# Nanobody Changes Against a Nitrospira Carrier Domain-Containing Protein

The target is the carrier domain-containing protein from Nitrospira sp.

Target sequence: MVNNAIEERVREIILERVPKSRKEGLGSTDQLLSGGLLDSLGILDVVTILEQTFDLTVDDEELVPENFESIESISAFIHKKRGAAESGPSKDV

Starting nanobody sequence: QVQLVESGGGLAKPGGSLRLSCVATGTTFRYLTLGWYRQAPGKDRELVAEITRKGSTNYADSVKGRFTISRDDAKNAVYLQMSDLKSEDTAVYYCNIAATLGDSPYAARDDYWGQGTRVTVSS

Here is the predicted structure of the unmutated complex.
Amino acid sequence: MVNNAIEERVREIILERVPKSRKEGLGSTDQLLSGGLLDSLGILDVVTILEQTFDLTVDDEELVPENFESIESISAFIHKKRGAAESGPSKDV
Amino acid sequence: QVQLVESGGGLAKPGGSLRLSCVATGTTFRYLTLGWYRQAPGKDRELVAEITRKGSTNYADSVKGRFTISRDDAKNAVYLQMSDLKSEDTAVYYCNIAATLGDSPYAARDDYWGQGTRVTVSS
């Protein structure tokens, strides 16, 4: 379901932004916002990086915690965005 | 660490103009709501102007037509052009940025504030 290459890229991006003490053992389902690893500002910074990295656009109504709460959630979101884009104009990363 | 640095405050005469600037480091303005608030002695902090990520503006009634908020996301800066200043505009002006993730109770609004810049309008 979720592409392993997508998850690896997302993990790299997240690891650059969480506290150093929290990098080891960071799991794909660890809660980034509710778990205190990132705040709302940190998540929005990640969104900016994801758009650039995966050449996609995040709409205002998609800027919700459910889409960006974990590495797994972000990876699934990216997969869905690329799947929807593949039925029209798209660019692979 | 997010830091907001205001500048441009000072003394002005009634009818005069000032331009406030606020530059941020440690974050990117792209998805943020930016604003200016002010607090006069003995009063509560009040919204003066705000501008959303899409460029929509909101102004306090007392400053409409006299003040203009603008943003320059490439410079991580927000500005307040103040014209036709009145003594009632005397206050400490605070730069604000706000981050929200939808309207969910788990997506609490995070506000960040500058140290403030003083504007004094006197004859």

The structures and the effects on binding described here are all computed predictions; none has been measured.

## CDR1 beside L41

The first round tests L32->F in CDR1 of the starting nanobody. The change is predicted to destabilize the complex, so the starting design remains the best design so far. L32 rests against the target's L41, a nonpolar contact between two leucines. The model cannot place F32 with confidence, so the lost contact is only a partial explanation. The larger aromatic ring may simply fit less well here than leucine does.

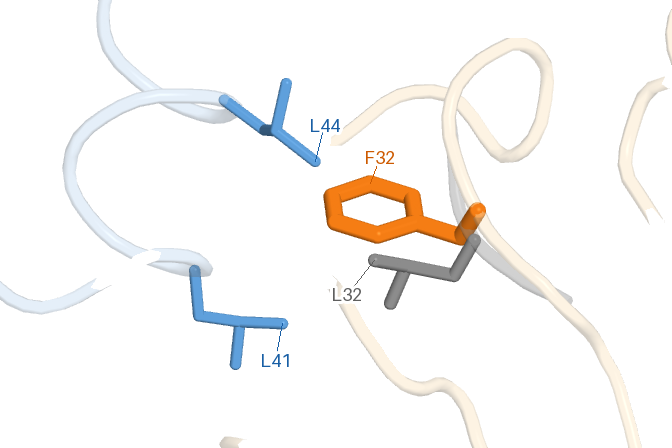
Close-up of L32->F near the target's L41 and L44, with the old side chain in gray, the new one in orange and the target's residues in blue. Dashes in these pictures mark polar contacts in a single prediction; the discussion ignores those that don't recur across predictions.

## CDR3 around D39 and S40

The next round makes the change Y112->F in CDR3. The complex is predicted to be about as stable as before, and the change is not carried forward. Y112 hydrogen-bonds to the target's D39 and lies against L41. F112 lacks the hydroxyl group and loses the hydrogen bond, but keeps the L41 contact. The aromatic ring's nonpolar contact probably matters more here than the hydroxyl.

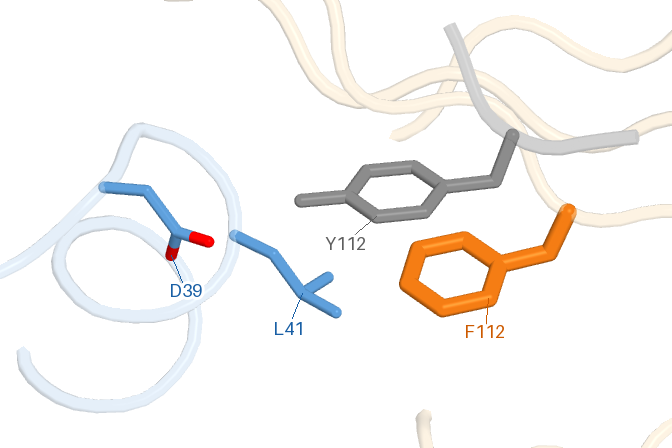
Close-up of Y112->F near the target's D39 and L41.

D110->R, also in CDR3, reverses a charge. It is predicted to leave stability roughly where it was, so D110 stays. In the best design so far, D110 sits close to the target's D39, which carries the same negative charge, while its side chain hydrogen-bonds to the backbone of S40. R110 forms a salt bridge with D39 instead, but the S40 bond disappears. The better charge match may be offset by that loss.

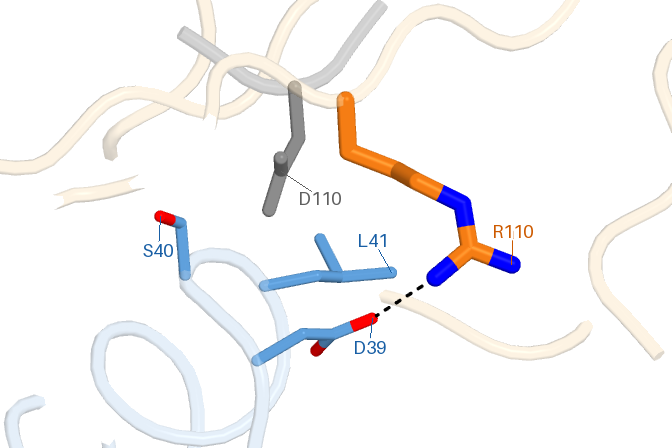
Close-up of D110->R near the target's D39, S40 and L41.

Y106->E follows, still in CDR3. No clear change in stability is predicted, and the design is not updated. Y106 makes only marginal contact with the target's L33, and E106 has no lasting contact at all. With so little interaction to lose, swapping an aromatic side chain for a charged one likely has little consequence.

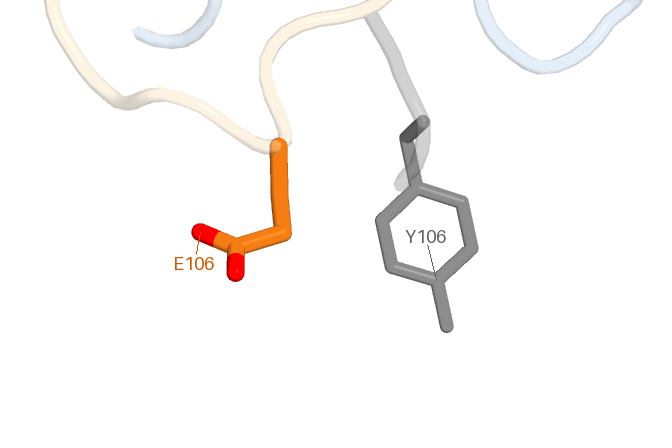
Close-up of Y106->E, with the old binder laid onto the new pose and no target residue close enough to be drawn.

## CDR1 and CDR3 from D45 to P65

The following round brings T28->F in CDR1. This change is predicted to stabilize the complex, and F28 is carried forward. T28 has only a slight contact with the target's D45. F28 lies against D45, T48 and I49, three residues on a target helix, and its backbone hydrogen-bonds to D45. The phenyl ring offers much more nonpolar surface than threonine, which probably accounts for much of the gain.

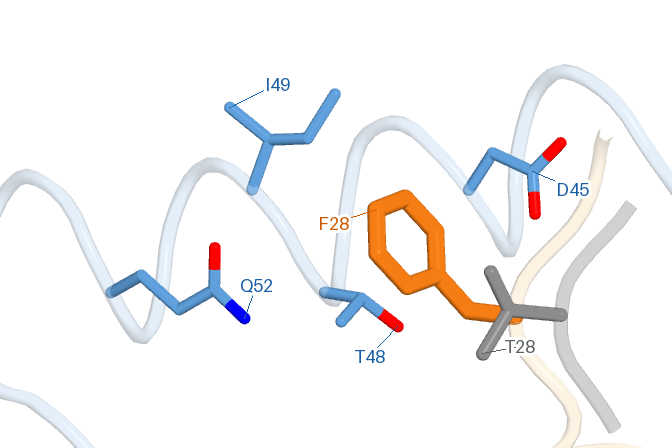
Close-up of T28->F near the target's D45, T48, I49 and Q52.

T100->V is tested next, in CDR3. Predicted stability is essentially unchanged, and T100 is retained. Both side chains only graze the target's L44. Elsewhere, the binder's V2 gains contact with L41 and D110 gains a hydrogen bond to S40, while the backbone hydrogen bond from A108 to S40 is lost. Trading a hydroxyl for a methyl group probably matters little where the side chain is so lightly engaged.

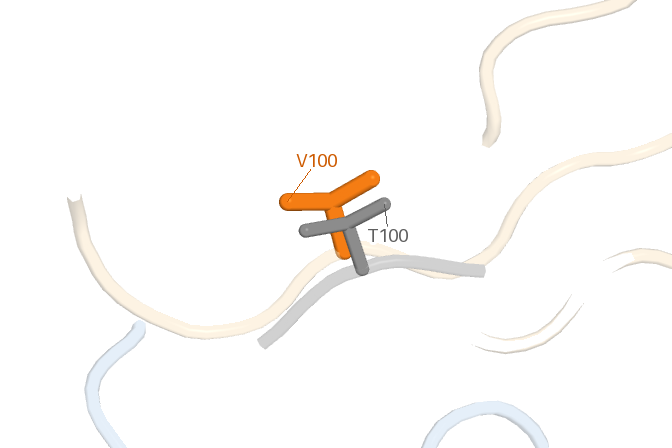
Close-up of T100->V, with no target residue close enough to be drawn.

Two changes arrive together in R30->Y/L101->P, one in CDR1 and the other in CDR3. The pair is predicted to strongly destabilize the complex, and neither is kept. R30 forms a salt bridge with the target's E51, while L101 is in nonpolar contact with I43, L63, V64 and P65. Neither Y30 nor P101 is placed confidently. Losing a charge pair and a broad nonpolar contact could both contribute, but this round cannot separate them.

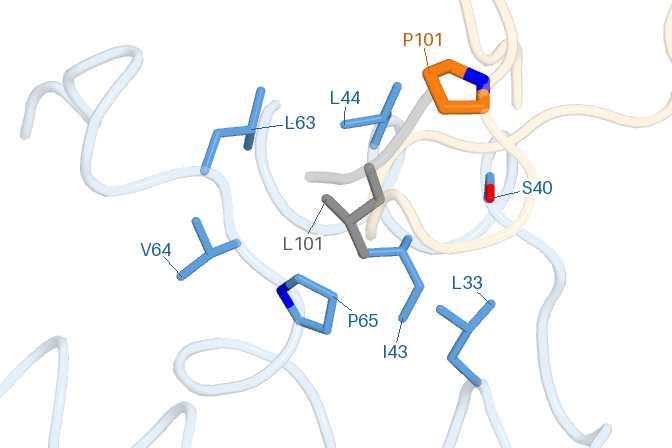
Close-up of L101->P, laid onto the earlier design's pose, near the target's L33, S40, I43, L44, L63, V64 and P65.

Position 28 returns with F28->G. Removing the ring is predicted to destabilize the complex, so F28 stays. F28 contacts D45, T48 and I49 and bonds to D45 through its backbone, whereas G28 cannot be placed confidently. Glycine has no side chain to replace the lost nonpolar surface, which fits the earlier gain from T28->F.

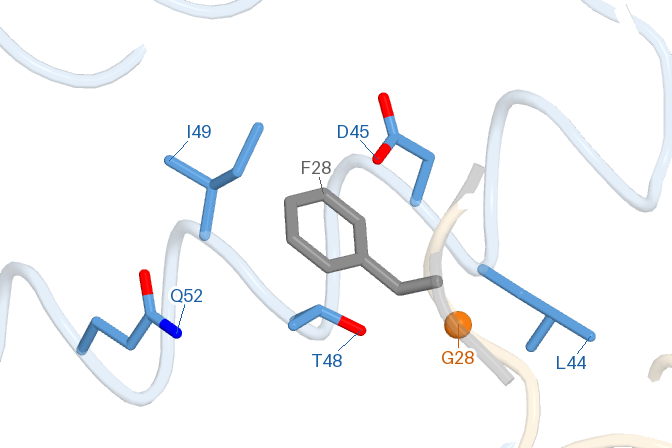
Close-up of F28->G near the target's L44, D45, T48, I49 and Q52.

G26->H, at the start of CDR1, comes next. The predicted stability barely moves, and G26 is kept. G26 lightly touches the target's D45; H26 does the same and also brushes R17. Elsewhere, V2 gains contact with L41 while A108 loses its backbone hydrogen bond to S40. Such slight contacts at position 26 probably leave the added ring little to act on.

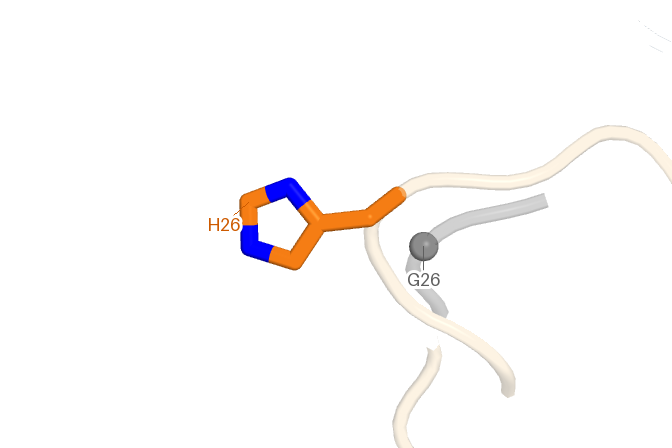
Close-up of G26->H, with no target residue close enough to be drawn.

Still in CDR1, the next round makes the change Y31->W. It is predicted to stabilize the complex, and W31 joins the best design so far. Y31 lies against L44, V47, E51 and L63, with hydrogen bonds to E51 and to the backbone of V58. W31 gives up both hydrogen bonds but keeps contact with L44, V47 and L63 and adds V58. Tryptophan's larger aromatic surface probably more than repays the lost polar contacts in this largely nonpolar area.

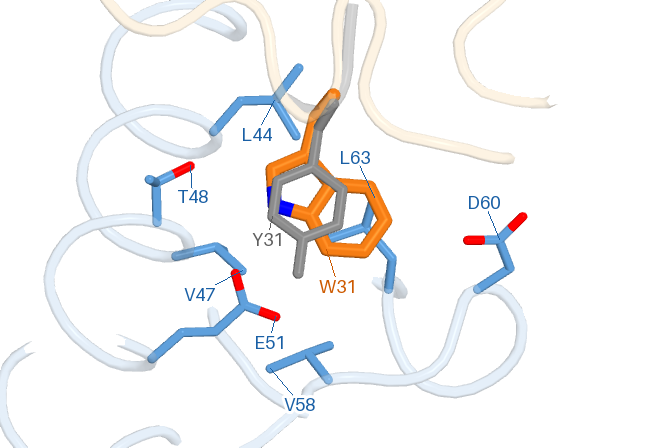
Close-up of Y31->W near the target's L44, V47, T48, E51, V58, D60 and L63.

## CDR3 and CDR1 from L33 to I49

The round that follows tests A108->W in CDR3. This change is predicted to stabilize the complex and is carried forward. A108 only just reaches the target's S40, while W108 lies against L33 and S34. The backbones of A99 and D110 also gain hydrogen bonds to S40, and L101 gains contact with V64, although K54 no longer rests against D60. The large aromatic side chain probably adds contact surface that alanine is too small to provide.

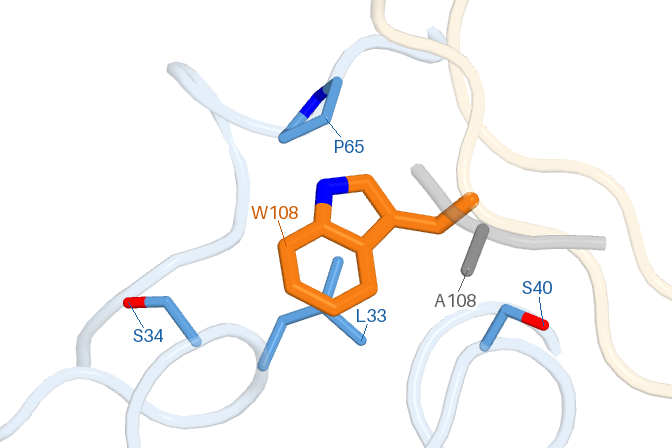
Close-up of A108->W, with the old binder laid onto the new pose, near the target's L33, S34, S40 and P65.

F28->W/L32->G then alters two CDR1 positions at once. Together, the changes are predicted to strongly destabilize the complex, so F28 and L32 both stay. W28 shifts to L41 and L44, leaving D45, T48 and I49, while G32 has no steady contact with the target. T27 and I97 also lose contact with L41, and A99 loses its backbone hydrogen bond to S40. New contacts appear, including a hydrogen bond from W31 to T48, but they do not compensate. Glycine's missing side chain may contribute, though the pair does not show how much of the loss belongs to each change.

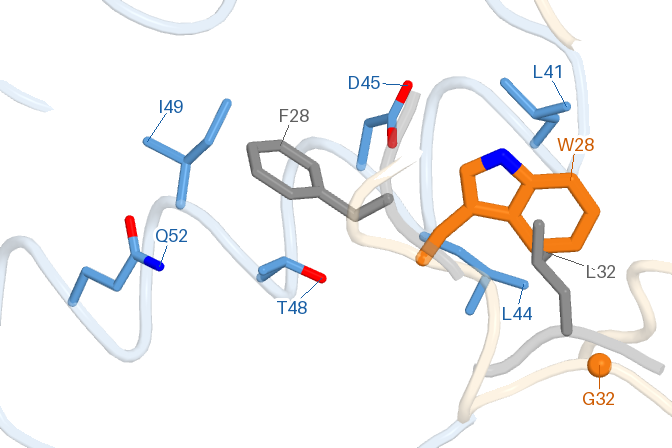
Close-up of F28->W/L32->G near the target's L41, L44, D45, T48, I49 and Q52.

## CDR2 and CDR3 from D60 to S40

R53->H/D110->T pairs a CDR2 change with one in CDR3. The combination is predicted to stabilize the complex, and both changes are carried forward. R53 has a salt bridge with the target's D60, which H53 replaces with a hydrogen bond. T110 keeps D110's contact with D39 and its hydrogen bonds to S40, but without a negative charge beside D39. Easing that repulsion while keeping the S40 bonds, which R110 did not do, may help. Still, the two changes are not tested apart, and some contacts are lost elsewhere, including Y112's hydrogen bond to D39.

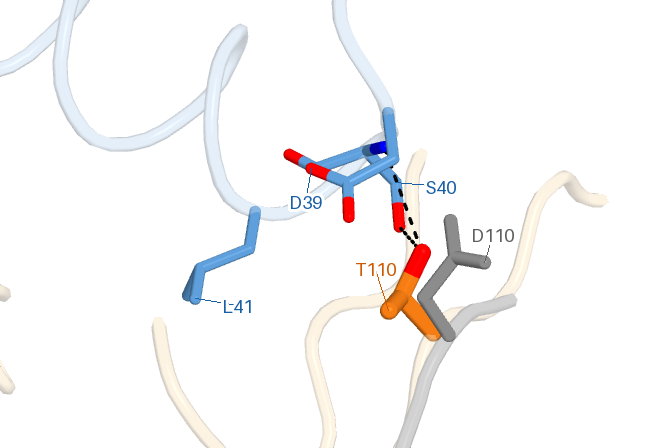
Close-up of D110->T near the target's D39, S40 and L41.

A99->H is the next CDR3 change. It is predicted to destabilize the complex, and A99 remains. A99 sits against S40 and L41 and hydrogen-bonds to S40 through its backbone; H99 has no steady contact with the target. The whole binding pose shifts, with L101 losing I43 and V64 even as W31 and H53 gain contact with D60. Histidine is probably too bulky for the close fit that alanine makes.

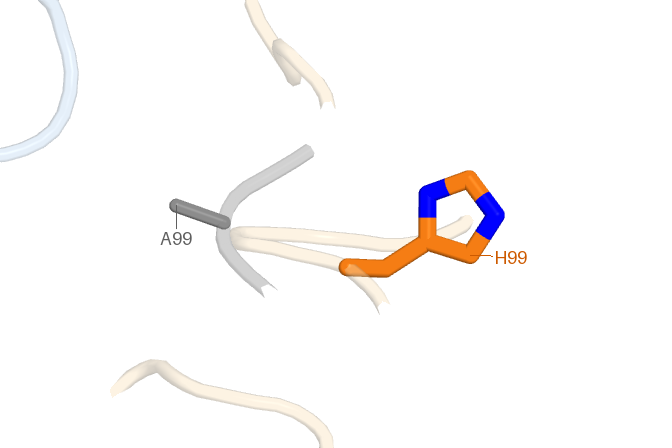
Close-up of A99->H, with the old binder laid onto the new pose and no target residue close enough to be drawn.

R109->K swaps one positively charged CDR3 side chain for another. The predicted effect is negligible, and R109 stays in place. Both side chains make only a passing contact with the target's S40. With the charge preserved and so little contact at stake, a similar result is unsurprising.

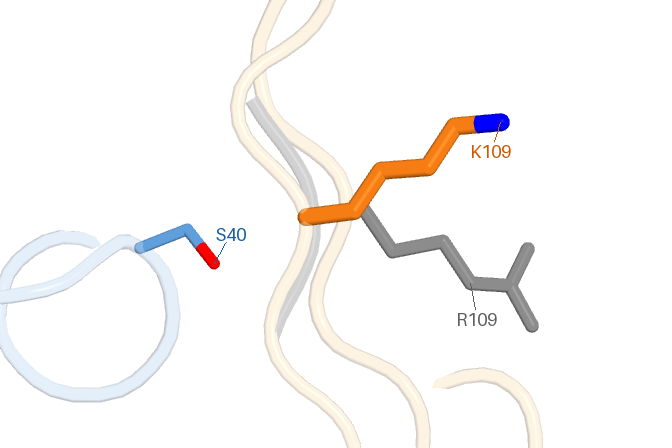
Close-up of R109->K near the target's S40.

L101->P now appears on its own in CDR3. It is predicted to strongly destabilize the complex, and L101 is retained. L101 touches I43, L63, V64 and P65, while P101 has no steady contact. A99 also loses its contacts with S40. P105 and Y106 pick up new contacts, with P65 and with L33 and I43, but these do not make up the loss. Proline's rigid ring probably cannot replace leucine's flexible nonpolar side chain here. The result also shows that this change alone can cause a large predicted loss, though R30's share in the earlier pair remains unknown.

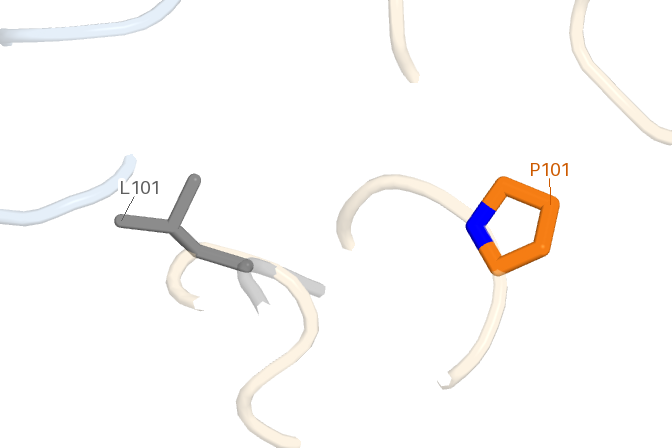
Close-up of L101->P, with the old binder laid onto the new pose and no target residue close enough to be drawn.

The overall best design carries T28->F, Y31->W, R53->H, A108->W and D110->T. It is predicted to be far more stable in complex with the target than the starting design.

Final nanobody sequence: QVQLVESGGGLAKPGGSLRLSCVATGTFFRWLTLGWYRQAPGKDRELVAEITHKGSTNYADSVKGRFTISRDDAKNAVYLQMSDLKSEDTAVYYCNIAATLGDSPYAWRTDYWGQGTRVTVSS

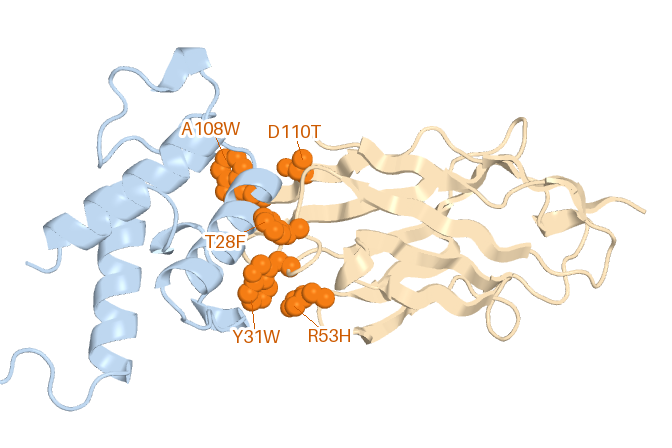
The whole final complex, with the target in pale blue, the binder in pale orange and the side chains that differ from the start shown as orange spheres.

## What this target wants from a binder

The predictions favor a broad nonpolar interface with polar and charged contacts around it. At position 101, they favor leucine against I43, L63, V64 and P65, and proline is the change to avoid. Position 32 favors leucine beside L41: phenylalanine is predicted to be worse, while glycine was tried only alongside another change.

Large aromatic side chains are favored at three positions: phenylalanine at 28, by D45, T48 and I49; tryptophan at 31, by L44, V47, V58 and L63; and tryptophan at 108, by L33 and S34. Size does not help everywhere, however. Position 99 favors small alanine against S40 and L41, and histidine there is predicted to disturb the pose. At position 112, an aromatic ring against L41 appears to be enough, with or without the hydroxyl.

The target's acidic residues offer polar partners. In the final model, R30 pairs with E51 and K54 with D60, though neither position was tested alone. Histidine at 53 and threonine at 110 are favored as a pair, with their separate contributions unresolved. Positions 26, 100, 106 and 109 touch the target only lightly, and the changes tried there are predicted to matter little.